The starting design is an antibody Fv set against a peptidase M15B domain-containing protein from a Verrucomicrobiota bacterium.

Target: MSQAKYDERTEQHIASLQPDFADRVRQWLAECRQQGLNPYIHFGSRSIEEQRKLRQKFLAGGPKAVDPERSYHCYGRAFDWVNITDADGGDAGLAWDDDKTYAKGTHIGAQFQIVGIGSGDNDHLQDARFGTFADLPRSEFGSFPA

Starting design: VH: QVQLQQSGAELVRPGTSVKISCKASGYDFILQQMGWVKQRPGHGLEWIGDILPLKDNTNYNEKFKGKATLTADTSSSTAYMQLSSLTSEDSAVYFCATNNPLGSYWGQGTTLTVSS VL: DIQMTQSSSSFSVSLGDRTTITCKASEDIFPSVAWFQQKPGNAPRLLISGANRLQTGVPSRFSGSGSGKDYTLSITSLQTEDVATYYCQQQFLSPLTFGGGTKLEIK

The predicted pose of the binder on its target:
């Protein structure tokens, strides 16, 4: 995949976020680039139905997943990212296992009120303005830009 | 009101195992990484490891691999640390803690005494 | 592993004086440093995160600074309640190592 294609998909995912959060994610992205990172945002908002399917798989013995009401992705308040090391290298050009790079991105996020949930899920960042799912605006549940 | 409530003090014999609990309330336990810290008199603070309950992902300080086992029970919002093959070197106060750049909450500590 | 070194294990300081506690990392930690205060019988209390972000409820006489490998915690106008042991912790890469601690005492 080319750099231009990664940029297109990154913008699509940012555009799926709540507008105020999307603005801070764009600032985070610009700062990352200034510090020598090249993030690819590979996921943004998640529909209630998509999260419900993940929850159903968990209840059937699969990977853990929270109810849709507890997922910041379902409010347009979370994104997943990976650093591009070689835009022409396909999956091998993405730094999926680079803990140092994820730690840099998380540290940069703090100045834009963007926070991770721990190194156990490195690529996940979310809106720090909401400390728990109970603080998320109910009007945003399943209601975010396409 | 985030609260981390640890299990009580333990007095145990060498060669046994112990399981220390940390019950969380006031936040979404499954979505926050929980760390464990050892403190011996004169040795300061040592990070043991952490667990993210959402994915059951654990990280261990190499020094504690094989000594400590971290688990989480999402139905009870409780994290556990099991210490095995206990020796006098394991006598310490153990803390659970949530750590992130925007805030930190710590349990009250659990004193473990390993005595022959 | 990233090592954190606090060069002094203890200081004796007069009330009202300015005090600094230093912490050195073995590699660049991109100001991912926390400072903790611990009094006997208590859990550590977070004072500073991100090298310089003062936590809510912490007196403004505490401040932090540093970059790269070198970090400091400063206490201006030392008070009796500041008698404690202070730890730095790097929060950049696992294992999230602590410094050895610096005990502050009143002259």
């Amino acid at each position: 995949m080319s750099q231009a294609k990664y940029d297109e998909r990154t913008e699509q995912h940012i555009a799926s976020l709540q507008p105020d959060f999307a603005d801070r994610v764009r600032q985070w992205l610009a700062e990352c680039r200034q510090q020598g990172l090249n993030p690819y945002i590979h996921f943004g908002s998640r529909s209630i139905e998509e999260q419900r399917k993940l929850r159903q798989k968990f209840l059937a013995g699969g990977p853990k997943a929270v109810d849709p009401e507890r997922s910041y992705h379902c409010y347009g308040r979370a994104f997943d990212w990976v650093n591009i090391t070689d835009a022409d290298g396909g999956d091998a050009g993405l730094a999926w296992d680079d803990d140092k790079t994820y730690a840099k991105g998380t540290h940069i996020g703090a100045q834009f009120q963007i926070v991770g949930i721990g190194s156990g899920d490195n690529d996940h960042l979310q809106d720090a303005r909401f400390g728990t799912f109970a603080d998320l605006p109910r009007s945003e549940f399943g209601s975010f830009p396409a | 009101q985030v609260q981390l409530q640890q299990s009580g003090a333990e007095l145990v014999r060498p060669g046994t195992s112990v399981k220390i609990s940390c019950k969380a309330s006031g936040y979404d336990f499954i979505l926050q990484q929980m760390g464990w810290v050892k403190q011996r008199p004169g040795h300061g603070l040592e990070w043991i490891g952490d667990i993210l309950p959402l994915k059951d992902n654990t990280n261990y300080n190499e020094k504690f691999k094989g000594k400590a086992t971290l688990t989480a029970d999402t139905s009870s919002s409780t994290a556990y640390m099991q210490l095995s093959s206990l020796t006098s070197e394991d006598s310490a106060v153990y803390f659970c803690a949530t750590n992130n750049p925007l805030g930190s909450y710590w349990g009250q500590g659990t004193t473990l005494t390993v005595s022959s | 592993d990233i090592q954190m070194t606090q060069s002094s294990s203890s200081f004796s300081v007069s009330l009202g004086d300015r005090t600094t506690i230093t912490c050195k990392a073995s590699e660049d930690i991109f100001p991912s440093v926390a400072w903790f205060q611990q009094k006997p019988g208590n859990a550590p209390r977070l004072l500073i995160s991100g090298a310089n972000r003062l936590q809510t409820g912490v007196p403004s006489r505490f401040s932090g600074s540093g970059s790269g490998k070198d970090y400091t915690l400063s206490i201006t106008s030392l008070q009796t309640e500041d008698v404690a042991t202070y730890y730095c912790q790097q929060q950049f890469l696992s294992p999230l190592t602590f410094g050895g601690g610096t005990k502050l005492e009143i002259k």

Numbering is sequential along each chain. Heavy CDR1 and CDR2 meet target loops at Lys64–Val66 and Ile117–Asp121, along with Arg70 and Phe133. Light CDR1 and CDR3 lie against a helical face spanning target Asp99–His107. All structures and binding effects here come from computation, not experiment.

## Round 1

Carrying heavy p.Leu31Met and light p.Arg53Glu, the binder is predicted to attach far less firmly. Heavy Leu31 rests on target Val66, while light Arg53 only grazes Ala110 and Gln111. The variant cannot be placed reliably, leaving the cause open.

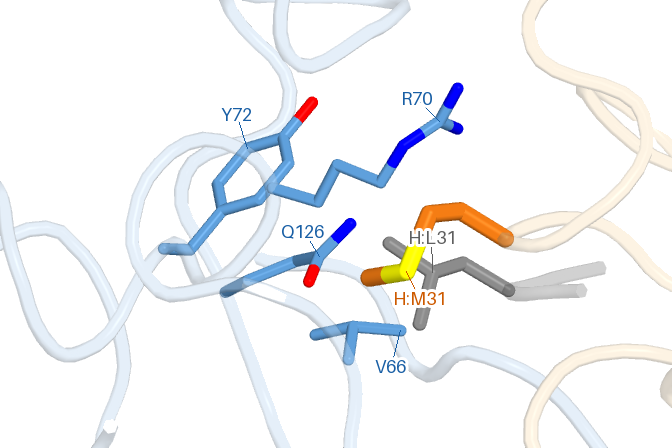
Heavy p.Leu31Met near target Val66 and Arg70, with the old side chain gray, the new orange and target residues blue. Dashes in these pictures mark polar contacts in a single prediction; some don't hold up in repeat predictions, and the text doesn't count them.

## Round 2

The complex bearing heavy p.Gly26Pro/p.Lys55Leu and light p.Phe92Asn is likely much looser, and its geometry is uncertain. Heavy Gly26 skims target Thr132. Leucine cannot reproduce heavy Lys55's salt bridge to target Asp121, and asparagine lacks the ring that light Phe92 lays against Lys100, Ala103 and Lys104.

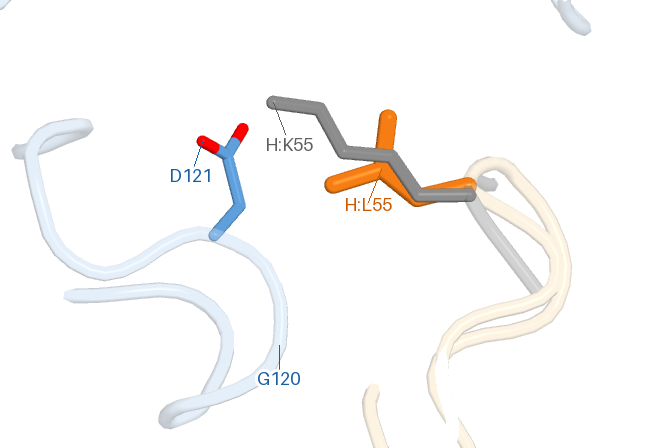
Heavy p.Lys55Leu, overlaid on the earlier pose, near target Gly120 and Asp121.

## Round 3

Relative to the running best, heavy p.Pro53Thr/p.Leu102Ile probably binds far worse, with no dependable placement. Heavy Pro53 hydrogen-bonds to target Lys64 through its backbone, and heavy Leu102 has no steady contact. Losing proline may loosen the loop.

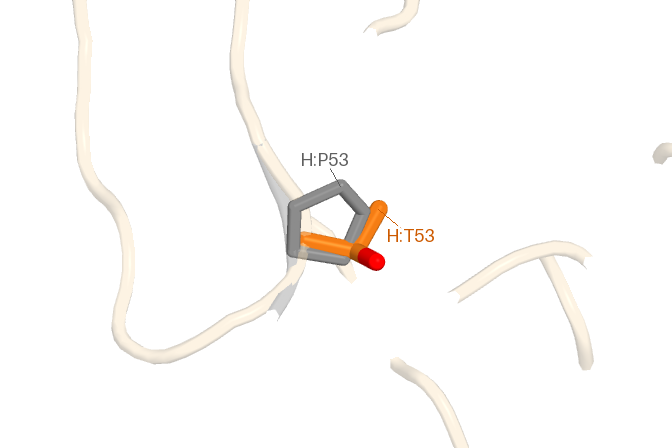
Heavy p.Pro53Thr, overlaid on the earlier pose, with no target residue close enough to draw.

## Round 4

For light p.Phe30His/p.Leu93Met, the computed call is strongly unfavorable, and the arrangement is unresolved. Light Phe30 lies against target Lys104 and His107, and light Leu93 against Asp99 and Lys100. A smaller, more polar ring may cover this helix poorly, though methionine could also contribute.

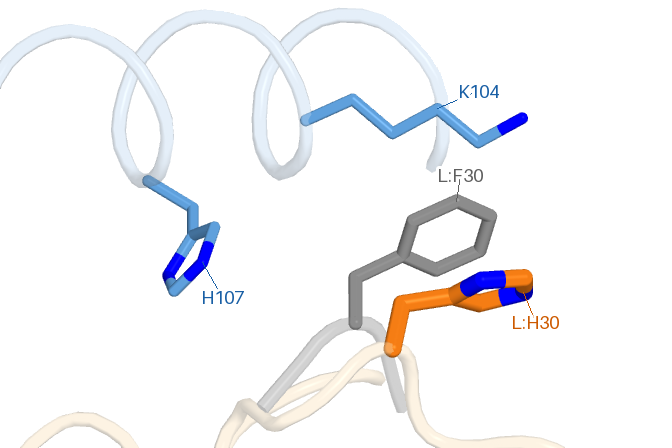
Light p.Phe30His, overlaid on the earlier pose, near target Lys104 and His107.

## Round 5

When heavy p.Leu31Ser/p.Leu102Phe is modeled, the complex is greatly destabilized and has no trustworthy structure. Serine removes most of the nonpolar side chain that meets target Val66, while phenylalanine enlarges a residue without a steady partner.

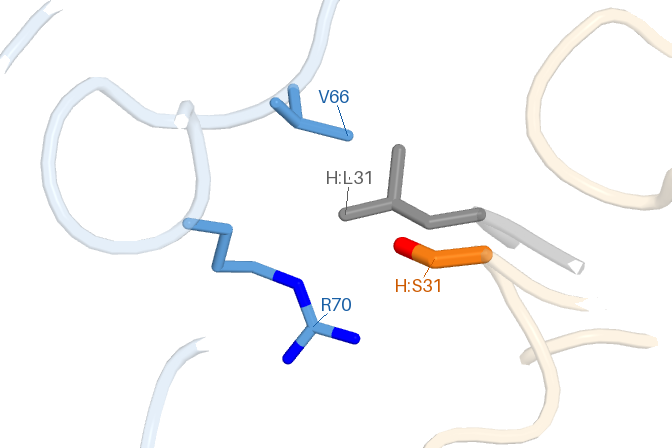
Heavy p.Leu31Ser near target Val66 and Arg70.

## Round 6

Heavy p.Leu52Arg with light p.Phe30Trp is probably far looser than the running best, with no credible placement. Heavy Leu52 fits against target Ile117, Gly120 and Asp121, and light Phe30 against Lys104 and His107. Both replacements are larger, so crowding is plausible.

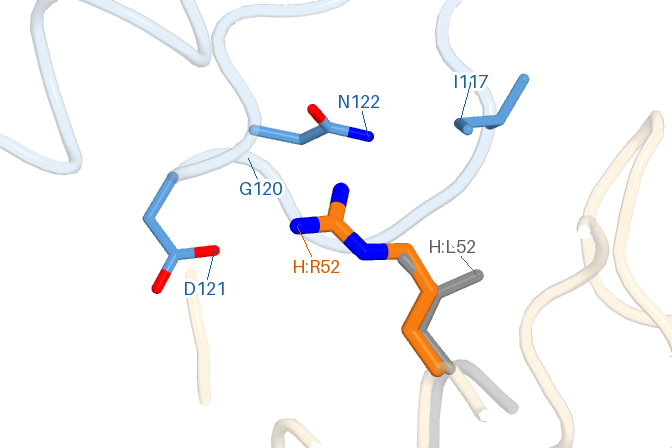
Heavy p.Leu52Arg near target Ile117, Gly120 and Asp121.

## Round 7

Carrying light p.Ser32Ala/p.Leu93Glu, the binder is expected to attach more firmly, and both changes are kept. Alanine gives up serine's hydrogen bond to target His107. Glutamate loses the Asp99 contact but forms a salt bridge with target Lys100, while light Glu27 loses its own bridge to that lysine. Light Phe30's backbone bond to His107 also goes, so these exchanges do not clearly explain the gain.

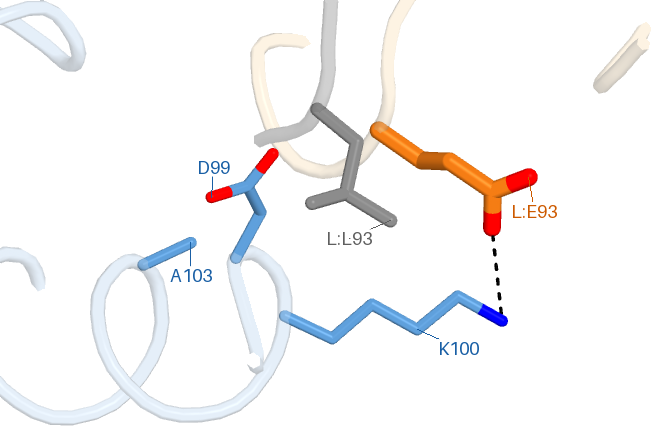
Light p.Leu93Glu near target Asp99, Lys100 and Ala103.

## Round 8

The complex bearing heavy p.Asn99Tyr is likely tighter, and becomes the running best. Asparagine brushes target Gly116–Ser119, whereas tyrosine has no steady contact. Heavy Asp28 gains contacts with target Thr132 and the Phe133 backbone, and heavy Asn59 bonds to Ser119, while heavy Gln33 and Asn57 lose bonds to the Ser119–Gly120 backbone. The benefit appears indirect, perhaps through repositioned loops.

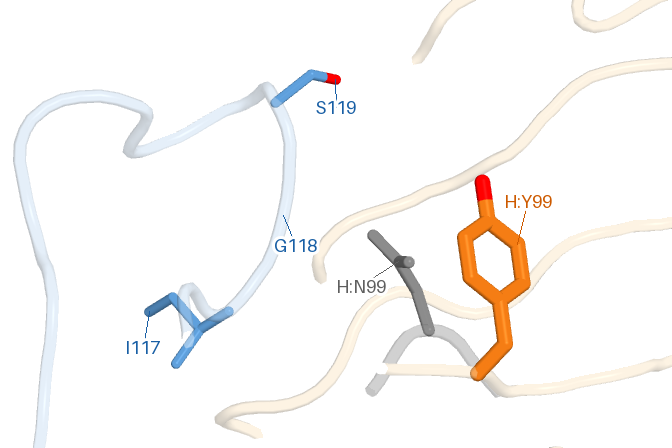
Heavy p.Asn99Tyr near target Ile117, Gly118 and Ser119.

## Round 9

Relative to the running best, heavy p.Leu52Ile with light p.Phe92Trp probably binds far worse, and its position is undetermined. Isoleucine moves a branch toward the backbone beside target Ile117 and Gly120, and tryptophan enlarges the ring facing Lys100–Lys104. Both stay hydrophobic, suggesting that shape matters at one site or both.

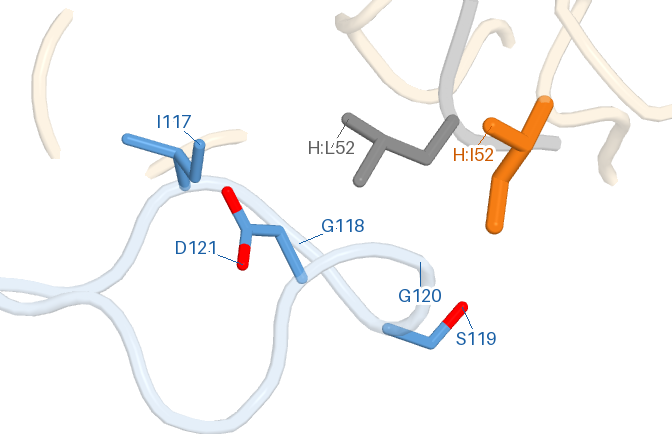
Heavy p.Leu52Ile beside target Ile117–Asp121.

## Round 10

For heavy p.Ile30Leu with light p.Glu93Leu, the computed call is favorable, and both carry forward. Heavy residue 30 still touches target Val66. The restored light Leu93 trades the salt bridge for contact with both Asp99 and Lys100. Heavy Leu31 gains target Ile117 and heavy Pro101 gains His107, although heavy Lys55 loses its bridge to Asp121. Broader packing may outweigh the lost charge pairs.

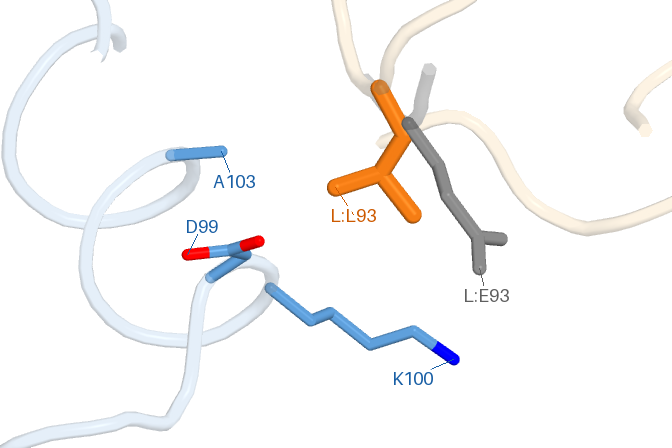
Light p.Glu93Leu near target Asp99, Lys100 and Ala103.

## Round 11

When heavy p.Leu54Arg/p.Asp56Gly and light p.Leu93Asn are modeled, the complex is greatly destabilized. Arginine replaces leucine's packing against target Lys64 with a backbone bond, reaches Val66 and bridges to Asp121. Glycine, however, forfeits the Lys64 salt bridge, and asparagine loses Asp99. Heavy Leu30 also leaves Val66, and heavy Asp28 swaps its bonds to Thr132 and Phe133 for an Arg70 bridge. The new charge pairs apparently do not compensate.

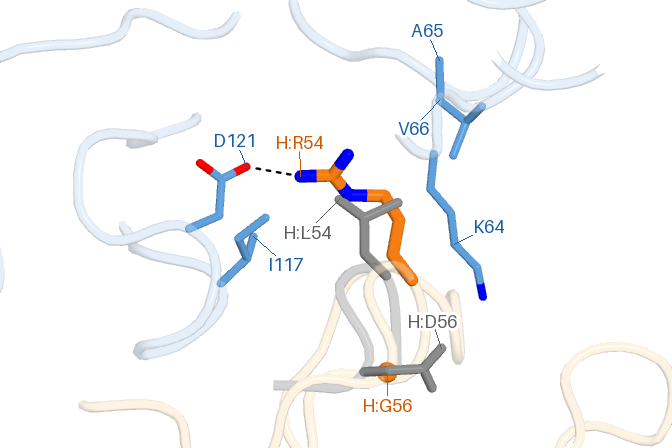
Heavy p.Leu54Arg/p.Asp56Gly near target Lys64, Val66 and Asp121.

## Round 12

Heavy p.Tyr27Thr/p.Asp28Asn/p.Pro101Leu is probably much looser than the running best. Residue 27 only skims target Thr132 either way. Asn28 still touches Phe133 but loses aspartate's hydrogen bonds, and Leu101 abandons Thr106 and His107, merely brushing Val115. Heavy Gln33 and Asn57 lose bonds to target Ile117 and Ser119, suggesting a widely disturbed fit.

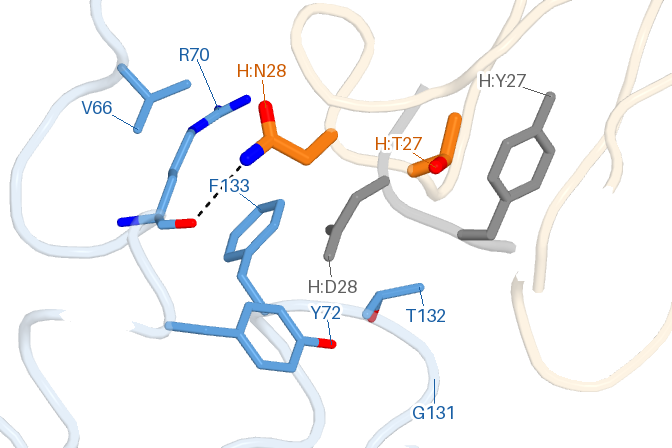
Heavy p.Tyr27Thr/p.Asp28Asn near target Thr132 and Phe133.

## Round 13

Carrying heavy p.Gln32Arg/p.Pro101Thr and light p.Asn52Ser, the binder is predicted to attach more firmly, and all three are kept. Heavy residue 32 still grazes target Ile117, and light residue 52 remains without a steady partner. Threonine, compact like proline, preserves contact with Thr106 and His107. Heavy Leu52 gains target Gly118, but the contacts otherwise explain little.

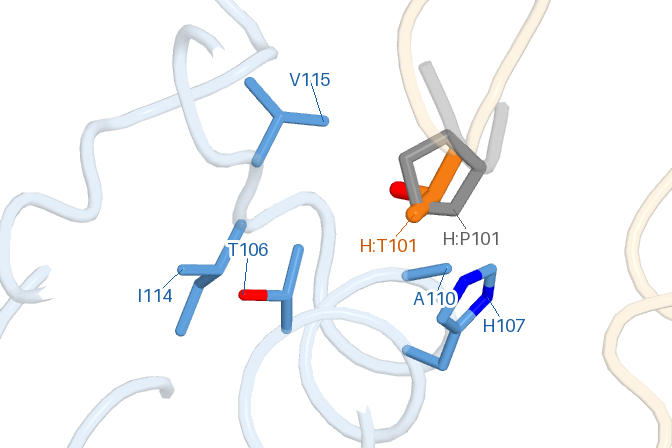
Heavy p.Pro101Thr near target Thr106 and His107.

## Round 14

The complex bearing heavy p.Gly26Ser/p.Leu102Phe is likely no different, so the running best stands. Serine, like glycine, skims target Thr132. Heavy Leu102 by now touches Ala110 and Val115; phenylalanine adds Gln113 and Ala128, but heavy Thr101 loses Thr106. This tolerance tentatively implicates heavy Ser31 in round 5, although the background differs.

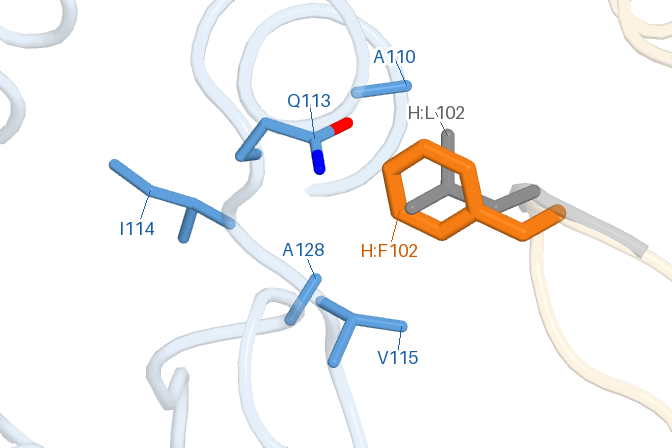
Heavy p.Leu102Phe near target Ala110, Gln113, Val115 and Ala128.

## Round 15

Relative to the running best, heavy p.Arg32Asn with light p.Phe30Lys probably binds far worse, with no reliable structure. Heavy Arg32 only brushes target Ile117, whereas light Phe30 contacts Gln35, Lys104, His107 and Ile108. Losing that ring and placing positive charge near Lys104 seems the likelier cause.

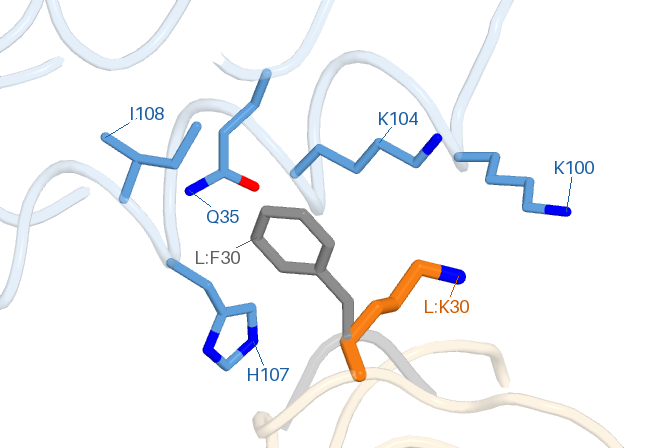
Light p.Phe30Lys, overlaid on the earlier pose, near target Gln35, Lys104, His107 and Ile108.

## Round 16

For light p.Leu93Val, the computed call is neutral, and leucine stays. The shorter valine keeps target Lys100 but loses Asp99. Light Glu27 regains its Lys100 bridge and light Arg53 meets Ala110, possibly balancing the loss.

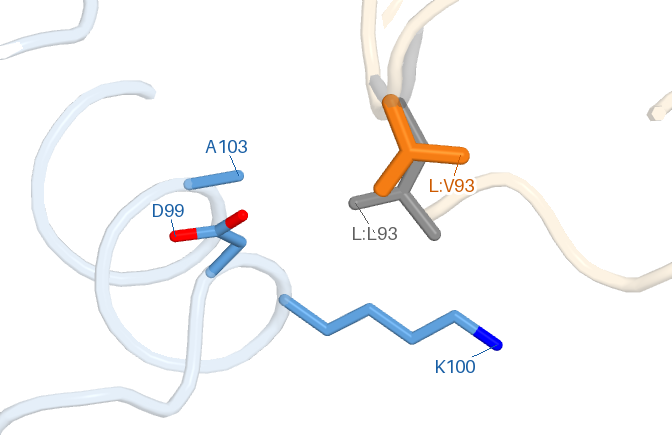
Light p.Leu93Val near target Asp99, Lys100 and Ala103.

## Round 17

When heavy p.Leu31Gly/p.Leu52Ile and light p.Leu93Pro are modeled, the complex is greatly destabilized and cannot be positioned with confidence. Glycine removes the side chain touching target Ile117, isoleucine reshapes the one lining Ile117–Gly120, and proline constrains the loop facing Asp99 and Lys100. Any of these could be responsible.

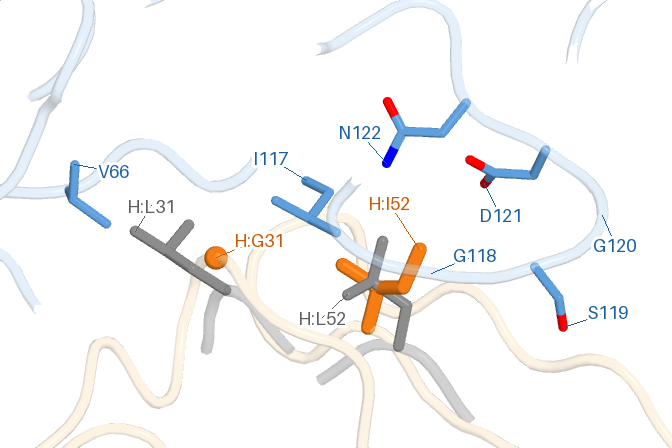
Heavy p.Leu31Gly/p.Leu52Ile near target Val66 and Ile117–Asp121.

## The resulting design

The overall best comes from round 13. It carries heavy p.Ile30Leu/p.Gln32Arg/p.Asn99Tyr/p.Pro101Thr and light p.Ser32Ala/p.Asn52Ser, and is predicted to bind far better than the start, with a confidently modeled interface.

Final design: VH: QVQLQQSGAELVRPGTSVKISCKASGYDFLLRQMGWVKQRPGHGLEWIGDILPLKDNTNYNEKFKGKATLTADTSSSTAYMQLSSLTSEDSAVYFCATYNTLGSYWGQGTTLTVSS VL: DIQMTQSSSSFSVSLGDRTTITCKASEDIFPAVAWFQQKPGNAPRLLISGASRLQTGVPSRFSGSGSGKDYTLSITSLQTEDVATYYCQQQFLSPLTFGGGTKLEIK

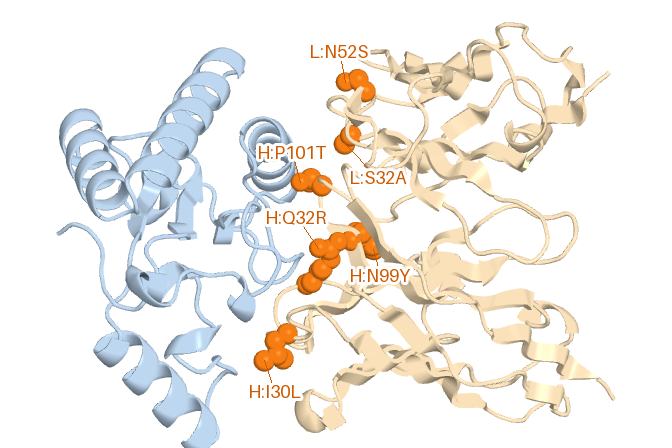
The final complex, target pale blue and binder pale orange, with side chains that differ from the start as orange spheres.

Against the target's loops, the predictions favor leucines at heavy 30, 31 and 52, covering Val66 and Ile117–Gly120. Polar residues complete the fit: heavy Gln33, Asn57 and Asn59 bond to target Ile117 or Ser119, heavy Asp56 pairs with Lys64, and heavy Asp28 bonds to the Phe133 backbone. Heavy Tyr99 is the only isolated gain, and it appears to act indirectly.

Against the helical face, they favor phenylalanines at light 30 and 92, light Ala32 beside target His107, and a compact heavy residue 101. Light 93 accepts leucine or valine, and heavy 102 leucine or phenylalanine.

They argue against replacing heavy Leu31, heavy Leu52 or either light phenylalanine, even with similar residues, although each was changed only alongside other positions. They also discourage sacrificing existing packing and hydrogen bonds for extra salt bridges.